# Antibody Fv variants against Cardiobacterium UPF0235 protein NCTC13294_02242

Target sequence, possibly a single domain of the protein: MAAAHWQADTLILAVKITARASRDQYQGIHDDRHKIAITTAPEDGKANAYLCRWLAEQFGVSKRAVNVQSGERSPLKILAITAPQKLPADWQLPAQP

Starting Fv: VH: QVQLQESGPGLVKPSETLSLTCTVSGFSVSLYALHWVRQAPGKGLEWLGVILPTGRTKYNTPFTSRLTISVDTSKNQFSLKLSSVTAADTAVYYCARFGLNDPYHWGQGTLVTVSS VL: EIVLTQSPDFQSVTPKEKVTITCRASQSVDDELHWYQQKPDQSPKLLIKHASTLVSGIPSRFSGSGSGTDFTLTINSLEAEDAATYYCQQSEGRIYTFGQGTKLEIK

Folding the sequences together gives this model.
């Protein structure tokens, strides 16, 4: 339902991915998902690996802390980010309960 | 610019609580993991612990019963309390922001001496 | 706890020589290994992040290599100002740890 929520120290993030973009870019919340543009191709595991690395940079964690929970072959994905070391200020993320 | 500055008493008596504050500017304490590190005179660096943006803390094993790290968002500060100190706790104490994918920032350090 | 063991503990070096310092982790830290320089009475200064990424503003004579458990910091053509203590640090584990340090001094 919400675009993001917390499970203990893990941020659960609902995203919509646009592949083959001209640059990597956060595009805000739309239809209860965080829209993210990435430059890589959409049709294989390259997009997921690239997305996890890009998100790891935004949240200040290693790429191992970012995992696709669902939507591995869909532009509509759920990601888990374990123990974020920073929170992007402009993403309207929920306060931890 | 990002700055961190430690403050607190330079002398603490054995068995009492060591209390330090880190005042930060250039960023919000609520958005970054914030760390304490210490260095005894002539010795190496020792990581003490971290407070995450979520408010959750992680402490190095020897300190789990004595260390408290907390944040005061209204003052943009975070703090360290180390209880039941001994001479072995004499060290320079640093606060730091370790951005794994951002510039690392350290305070200048403050010496705390534990002595009668 | 991930233990980092540096070698050597101490090295006396002539200017313009190549210096190699190693760091061995007790278990894999992937590329989450970082190198610091610390001069007396100063805060540590980050040189290399993620095993091999040179931090902006650090001279190109510094480089890092390795992954997993074995890492190397190299100073190519040592300068007098490089006399300092060097630490490796890992951020892969739940608890961050530092190596014991390597002191370099100029002959």
């Amino acid at each position: 339902m919400a675009a993001a929520h917390w499970q203990a120290d893990t941020l659960i993030l609902a995203v919509k991915i646009t592949a083959r973009a001209s640059r990597d870019q956060y595009q805000g919340i739309h239809d209860d998902r965080h829209k993210i543009a990435i430059t890589t191709a959409p049709e294989d595991g390259k997009a997921n690996a690239y997305l996890c690395r890009w998100l790891a940079e935004q949240f200040g964690v290693s790429k191992r802390a970012v995992n696709v929970q669902s939507g591995e072959r869909s532009p509509l994905k759920i990601l888990a980010i374990t123990a974020p070391q920073k929170l992007p200020a402009d993403w309207q993320l929920p306060a931890q309960p | 610019q990002v700055q961190l500055q430690e403050s607190g008493p330079g002398l603490v008596k054995p068995s009492e609580t060591l209390s330090l504050t880190c005042t930060v500017s250039g960023f919000s304490v609520s958005l970054y993991a914030l760390h304490w590190v210490r260095q005894a005179p002539g010795k190496g660096l020792e990581w003490l612990g971290v407070i995450l943006p979520t408010g959750r803390t992680k402490y190095n094993t020897p300190f789990t019963s004595r260390l408290t790290i907390s944040v005061d968002t209204s003052k943009n500060q975070f703090s360290l309390k180390l209880s039941s100190v001994t001479a072995a706790d004499t060290a320079v104490y640093y606060c730091a922001r370790f951005g794994l994918n951002d510039p690392y920032h350290w305070g200048q350090g403050t010496l705390v001496t534990v002595s009668s | 706890e991930i233990v980092l063991t540096q070698s050597p503990d101490f090295q006396s070096v002539t200017p313009k020589e190549k210096v190699t310092i190693t760091c061995r982790a007790s278990q894999s830290v992937d590329d989450e290994l970082h190198w610091y320089q610390q001069k007396p009475d100063q805060s540590p200064k980050l040189l290399i992040k993620h095993a091999s990424t040179l931090v902006s503003g650090i001279p190109s004579r510094f480089s890092g290599s390795g992954s997993g458990t074995d890492f190397t910091l190299t100073i190519n053509s040592l300068e007098a100002e490089d006399a300092a203590t060097y630490y490796c640090q890992q951020s892969e584990g739940r608890i961050y740890t530092f190596g014991q340090g390597t002191k370099l001094e100029i002959k």

The site on this UPF0235 protein consisted mostly of loops. In the starting design, heavy-chain L31 and A33 in CDR-H1 formed backbone hydrogen bonds with the backbone of target L87 and Q85, while heavy-chain Y32 and D102 lay against target K86. CDR-H2 touched the same loop and extended to target W6, on a strand, and nearby D9. CDR-H3 also met target G60, V61 and the helical residue E57, and light-chain D30 formed a salt bridge with target R64, also in a helix.

Every structure and binding effect described here was computed, not measured. Each round was compared with the parent, meaning the best design up to that point. Residues are numbered sequentially along each chain, without an antibody numbering scheme.

## Round 1: heavy-chain Y32N

Heavy-chain Y32N in CDR-H1 left predicted affinity about the same and was not kept. The tyrosine had rested against target K86, whereas the smaller asparagine only grazed K86 and Q85. The ring seemed dispensable, although contacts also shifted around target E57 and R64.

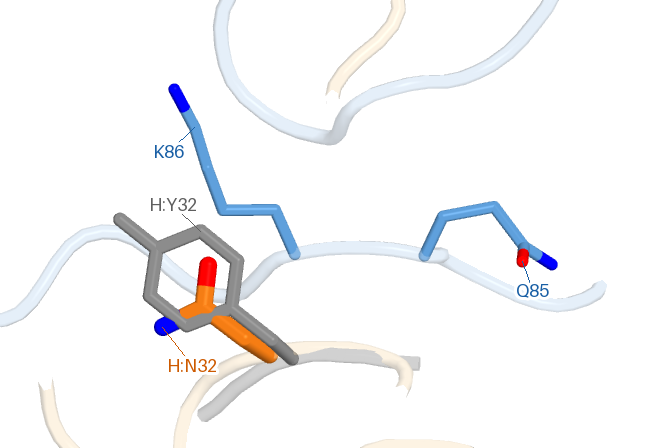
Heavy-chain Y32N, with the old side chain in gray, the new one in orange, and target Q85 and K86 in blue. These views use one predicted model apiece and draw its polar contacts as dashes; the discussion ignores those that don't recur across predictions.

## Round 2: heavy-chain P53G

Predicted affinity decreased sharply with heavy-chain P53G in CDR-H2, and the parent stayed. Proline had nestled against target Q85, K86 and L87, but the glycine variant could not be placed reliably. Losing a nonpolar side chain and loosening the backbone are both plausible causes.

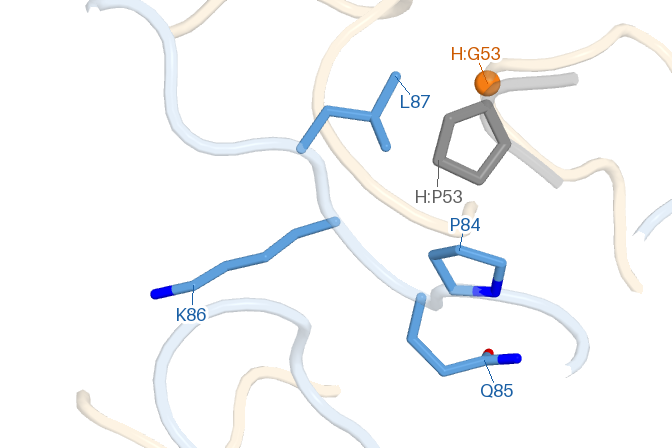
Heavy-chain P53G, overlaid on the parent's pose, beside target P84, Q85, K86 and L87.

## Round 3: heavy-chain T54Q

Heavy-chain T54Q in CDR-H2 was predicted to impair binding and was dropped. Threonine had touched target W6 and hydrogen-bonded to target Q96. The longer glutamine may have fitted this spot less well, but its modelled position was too uncertain to tell.

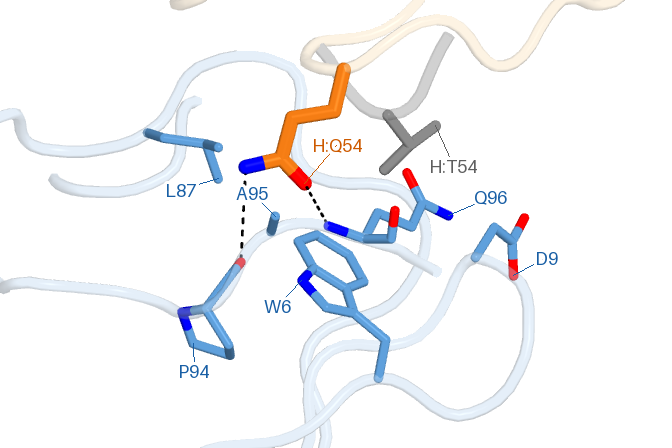
Heavy-chain T54Q among target residues including W6, D9, L87 and Q96.

## Round 4: heavy-chain L52K

Heavy-chain L52K, also in CDR-H2, was expected to hurt, so the starting design remained the parent. Leucine had made a nonpolar contact with target A83. No dependable placement emerged for lysine, though pressing a charged group against a small hydrophobic surface could be costly.

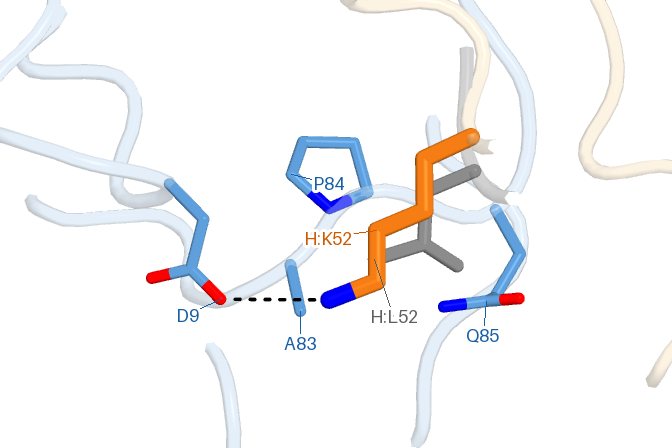
Heavy-chain L52K with target D9, A83, P84 and Q85.

## Round 5: heavy-chain G99A

With heavy-chain G99A in CDR-H3, predicted affinity increased, and the variant became the parent. Glycine had made no consistent contact, while the new methyl group reached target K86. Alanine may have filled a small gap or steadied the loop. The gain came even though heavy-chain P53 lost touch with target K86 and heavy-chain T54 lost its hydrogen bond to target Q96.

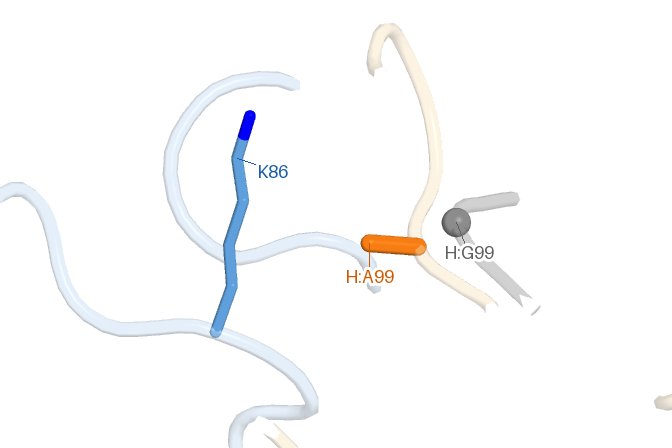
Heavy-chain G99A next to target K86.

## Round 6: light-chain Y96W

Light-chain Y96W in CDR-L3 made little difference to predicted binding and was set aside. Both aromatic residues merely brushed target Q85, so the larger ring found no substantial new contact. Elsewhere, heavy-chain K58 gained a salt bridge with target D9 and heavy-chain A99 reached target Q85, without evident benefit.

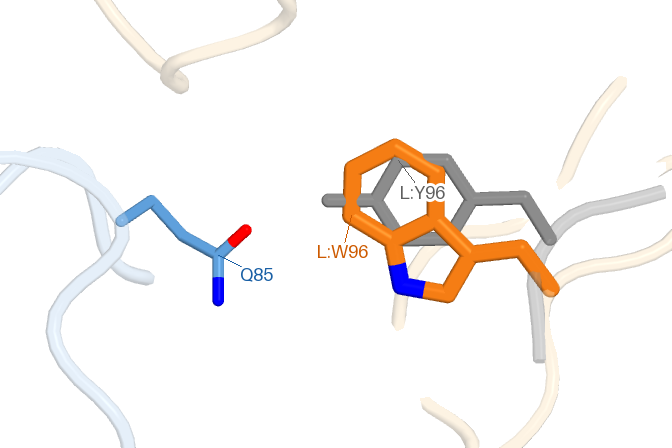
Light-chain Y96W near target Q85.

## Round 7: heavy-chain P53V + heavy-chain L100N + light-chain R94P

Heavy-chain P53V + heavy-chain L100N + light-chain R94P produced a large increase in predicted affinity, and all three edits were carried forward. In CDR-H2, proline had contacted target Q85 and L87, whereas valine lay against W6 and L87, hydrophobic partners suited to its branched side chain. In CDR-H3, asparagine kept leucine's contacts with target G60 and V61 and added hydrogen bonds to their backbone, using its own backbone for G60.

Neither arginine nor proline at CDR-L3 position 94 touched the target consistently. Heavy-chain H35 gained a hydrogen bond to target Q85, and CDR-H2 made further contact with target A8 and D9. This round alone could not divide the credit among the edits.

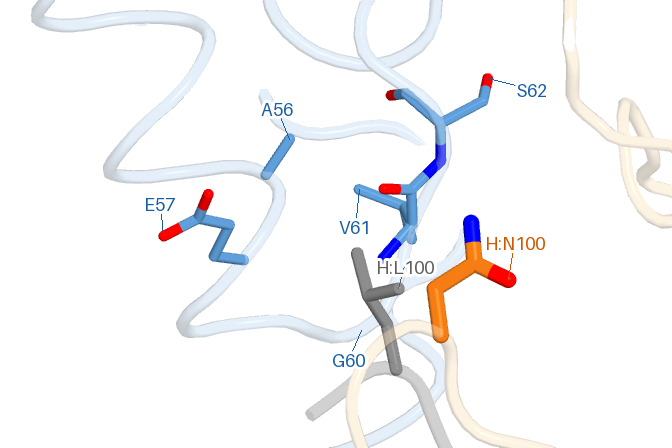
Heavy-chain L100N with target A56, E57, G60, V61 and S62.

## Round 8: light-chain D30W

Predicted affinity held roughly level with light-chain D30W in CDR-L1, and the parent was retained. Aspartate's salt bridge with target R64 gave way to tryptophan lying against that arginine, while light-chain S28 lost its hydrogen bonding to it. Aromatic rings associate well with arginine, which may have offset the lost polar contacts.

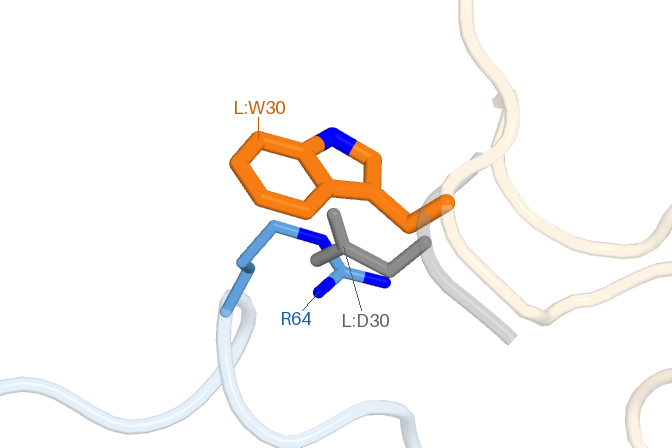
Light-chain D30W beside target R64.

## Round 9: heavy-chain K58Y + light-chain V55L + light-chain E92S

Heavy-chain K58Y + light-chain V55L + light-chain E92S was predicted to be about neutral and was not adopted. In CDR-H2, tyrosine replaced lysine's salt bridge to target D9 with a hydrogen bond. In CDR-L3, serine gave up glutamate's salt bridge to target R64 and made a backbone hydrogen bond to target S62. Position 55 in CDR-L2 had no lasting contact either way. The exchanged polar contacts may have roughly balanced.

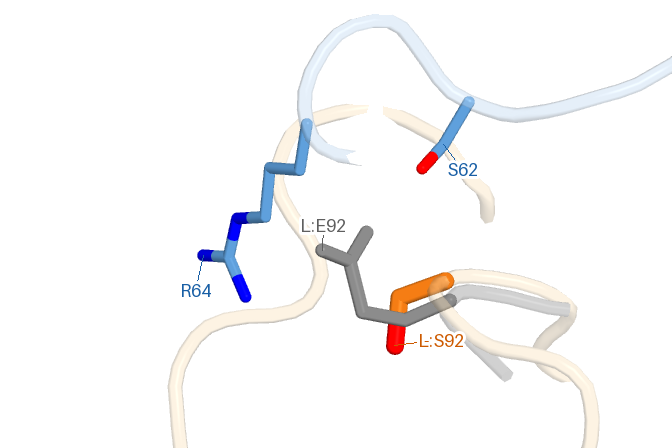
Light-chain E92S with target S62 and R64.

## Round 10: light-chain T53E

Light-chain T53E in CDR-L2 was expected neither to help nor to hurt, and it was not kept. Neither residue engaged the target steadily, which probably explains why the added charge mattered so little.

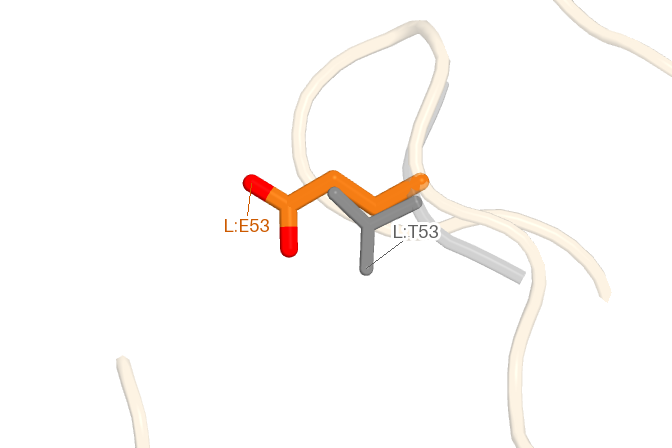
Light-chain T53E, with no target residue near enough to be drawn.

## Round 11: heavy-chain T54M + heavy-chain R56W + light-chain D31Y

Predicted affinity decreased with heavy-chain T54M + heavy-chain R56W + light-chain D31Y, leaving the parent in place. In CDR-H2, methionine kept the contact with target W6 and added D9, and tryptophan covered target A8 and D9 as arginine had. Position 31 in CDR-L1 found no regular partner before or after.

Heavy-chain V53 gained contact with target K86, but heavy-chain L52 lost target D9 and light-chain S28 stopped hydrogen-bonding to target R64. Extra bulk in CDR-H2 may have shifted the fit, though no single edit could be blamed.

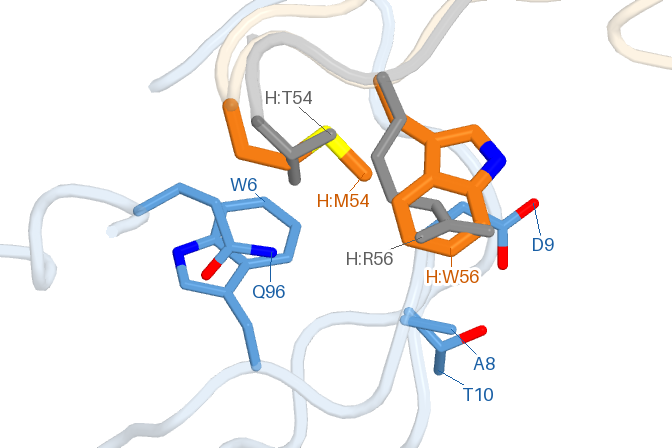
Heavy-chain T54M + R56W with target W6, A8, D9, T10 and Q96.

## Round 12: heavy-chain S30I + heavy-chain R56G + light-chain S91N

Heavy-chain S30I + heavy-chain R56G + light-chain S91N scarcely changed predicted affinity, and none was carried forward. Position 30 in CDR-H1 still only skimmed target L87, and position 91 in CDR-L3 lost a faint contact with target S62. In CDR-H2, glycine gave up most of arginine's contact with target A8 and D9.

The salt bridge from heavy-chain K58 to target D9 also disappeared, as did the hydrogen bonds from light-chain S28 to target R64. Unless the edits compensated for one another, these contacts probably contributed little.

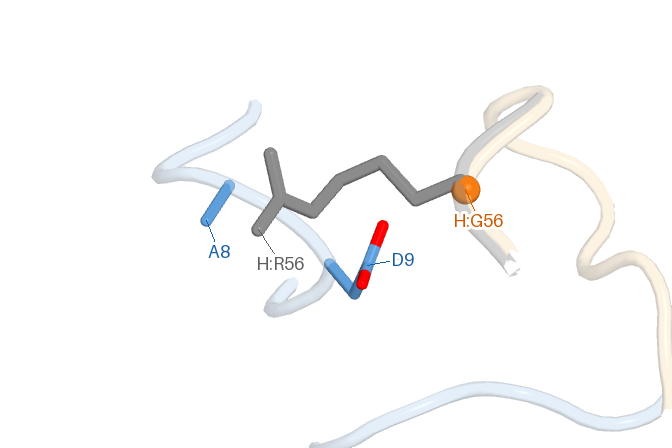
Heavy-chain R56G beside target A8 and D9.

## Round 13: heavy-chain R56E

The CDR-H2 charge reversal heavy-chain R56E left predicted binding essentially unchanged, and the parent stayed. Arginine had lain against target A8 and D9. Glutamate put a negative charge near that aspartate, and heavy-chain L52 lost contact with it. The contacts did not explain this tolerance, though solvent may have screened the repulsion.

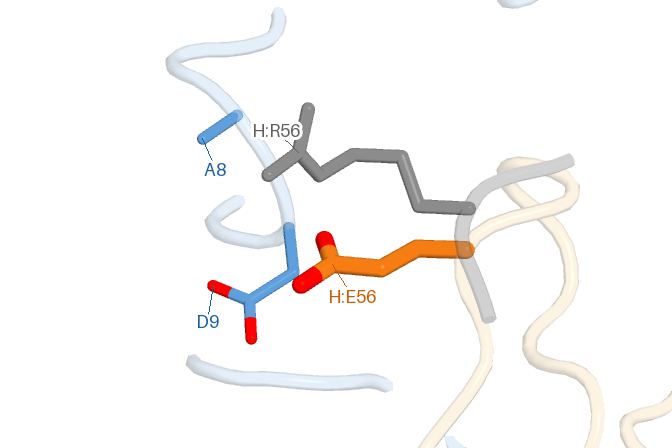
Heavy-chain R56E near target A8 and D9.

## Round 14: heavy-chain T54Y + A99D + D102W

Heavy-chain T54Y + A99D + D102W was predicted to impair binding severely and was discarded. In CDR-H2, tyrosine spread beyond target W6 to A8, D9 and Q96, while heavy-chain L52 lost its contacts with target D9 and A83. In CDR-H3, the salt bridge to target K86 moved from position 102 to the new aspartate at 99, which lacked alanine's contact with target Q85. The tryptophan hardly reached K86.

Crowding in CDR-H2, a charge in the snug space at 99 and the loss of heavy-chain D102 were all possible causes that this round could not separate.

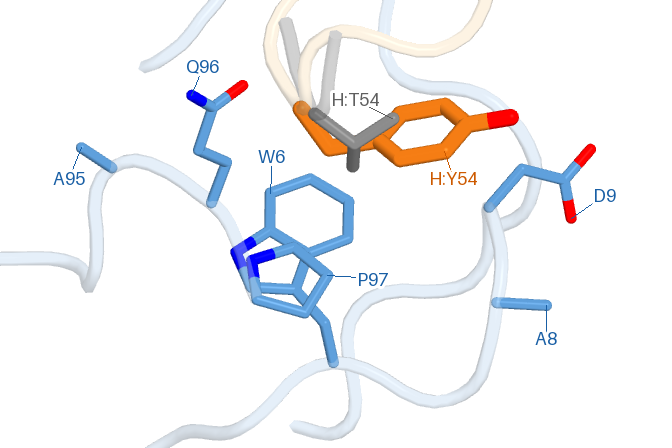
Heavy-chain T54Y with target W6, A8, D9, A95, Q96 and P97.

## Round 15: light-chain Y96K

Light-chain Y96K in CDR-L3 was predicted to improve binding, and this variant became the parent. Like tyrosine, lysine made only glancing contact with target Q85, and heavy-chain K58 lost its salt bridge with target D9. The contacts did not account for the gain.

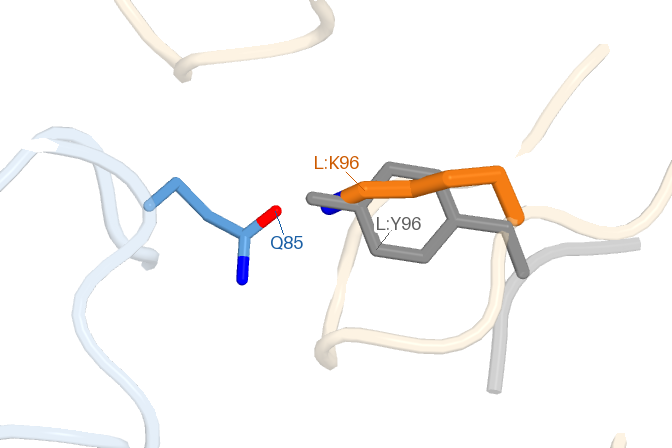
Light-chain Y96K beside target Q85.

## Round 16: heavy-chain H35V

Heavy-chain H35V in CDR-H1 decreased predicted affinity, so histidine was retained. It had hydrogen-bonded to target Q85, which the shorter, nonpolar side chain of valine could not do. Heavy-chain A99 also lost contact with target K86, suggesting that histidine both engaged this target loop and helped seat CDR-H3 against it.

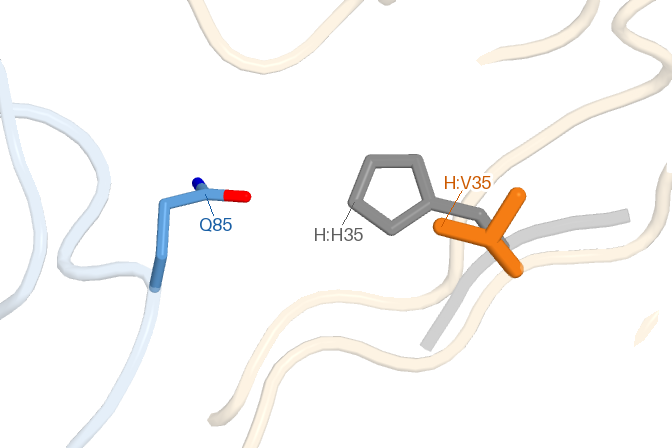
Heavy-chain H35V next to target Q85.

## Round 17: light-chain P94R

Light-chain P94R, which restored the starting residue in CDR-L3, was expected to hurt and was not kept. In this parent, proline sat against target A83, whereas arginine only brushed target D9, T82 and A83. Heavy-chain A99 lost contact with target Q85, and light-chain S28 and D30 lost polar contacts with target R64.

This single edit showed that proline was favored over arginine, at least alongside light-chain K96. Its compact ring may have suited the alanine surface and held the loop in shape.

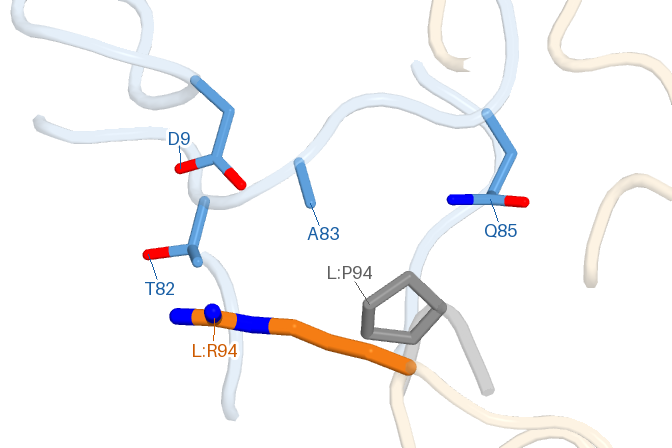
Light-chain P94R with target D9, T82, A83 and Q85.

## Round 18: light-chain E32N

Light-chain E32N in CDR-L1 had no clear effect on predicted affinity, and the parent was kept. Glutamate had leaned on target S62, which the shorter asparagine scarcely reached. A new hydrogen bond from light-chain E92 to target S62 and a salt bridge from heavy-chain K58 to target D9 may have made up the difference.

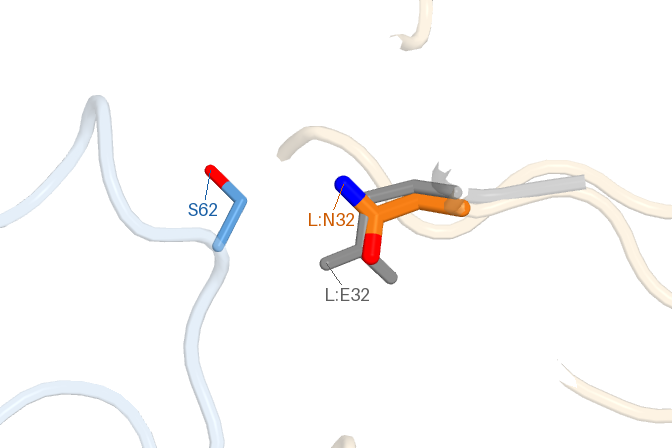
Light-chain E32N near target S62.

## Final design: heavy-chain P53V + G99A + L100N, light-chain R94P + Y96K

The best design overall was the round 15 variant, which included the edits from rounds 5 and 7. Its predicted binding was far better than that of the start, and its interface was modelled with confidence.

Final Fv: VH: QVQLQESGPGLVKPSETLSLTCTVSGFSVSLYALHWVRQAPGKGLEWLGVILVTGRTKYNTPFTSRLTISVDTSKNQFSLKLSSVTAADTAVYYCARFANNDPYHWGQGTLVTVSS VL: EIVLTQSPDFQSVTPKEKVTITCRASQSVDDELHWYQQKPDQSPKLLIKHASTLVSGIPSRFSGSGSGTDFTLTINSLEAEDAATYYCQQSEGPIKTFGQGTKLEIK

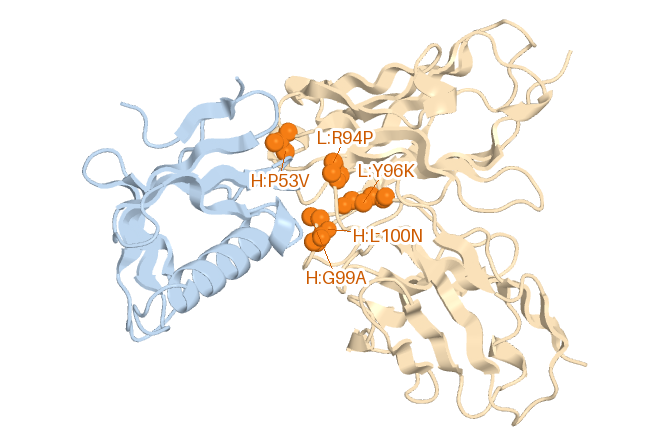
The whole final complex, with the target in pale blue, the Fv in pale orange and the side chains that differ from the start as orange spheres.

## What this target wants from a binder

The predictions favored a close heavy-chain fit along target Q85 to L87. This involved backbone hydrogen bonds from heavy-chain L31 and A33, a histidine at 35 to hydrogen-bond with target Q85, and a small alanine at 99 against target Q85 and K86. Heavy-chain D102 supplied an acidic partner for that lysine, though it was never edited alone.

In CDR-H2, the favored heavy-chain residues were a nonpolar leucine at 52 against target A83, a compact hydrophobic residue at 53 against target W6 and L87, and a short threonine at 54. In CDR-H3, heavy-chain N100 met the target backbone at G60 and V61. Heavy-chain V53 and N100 were supported only as part of a combination. On the light chain, the predictions preferred proline at 94 and, for unclear reasons, lysine at 96.

Charge pairing with target D9 and R64 appeared more forgiving, since heavy-chain 56 and light-chain 30 accepted very different side chains. The predictions argued against glycine at heavy-chain 53, lysine at 52 and valine at 35, and against arginine at light-chain 94. They also disfavored every variant with a larger residue at heavy-chain 54, although only glutamine was tried there on its own.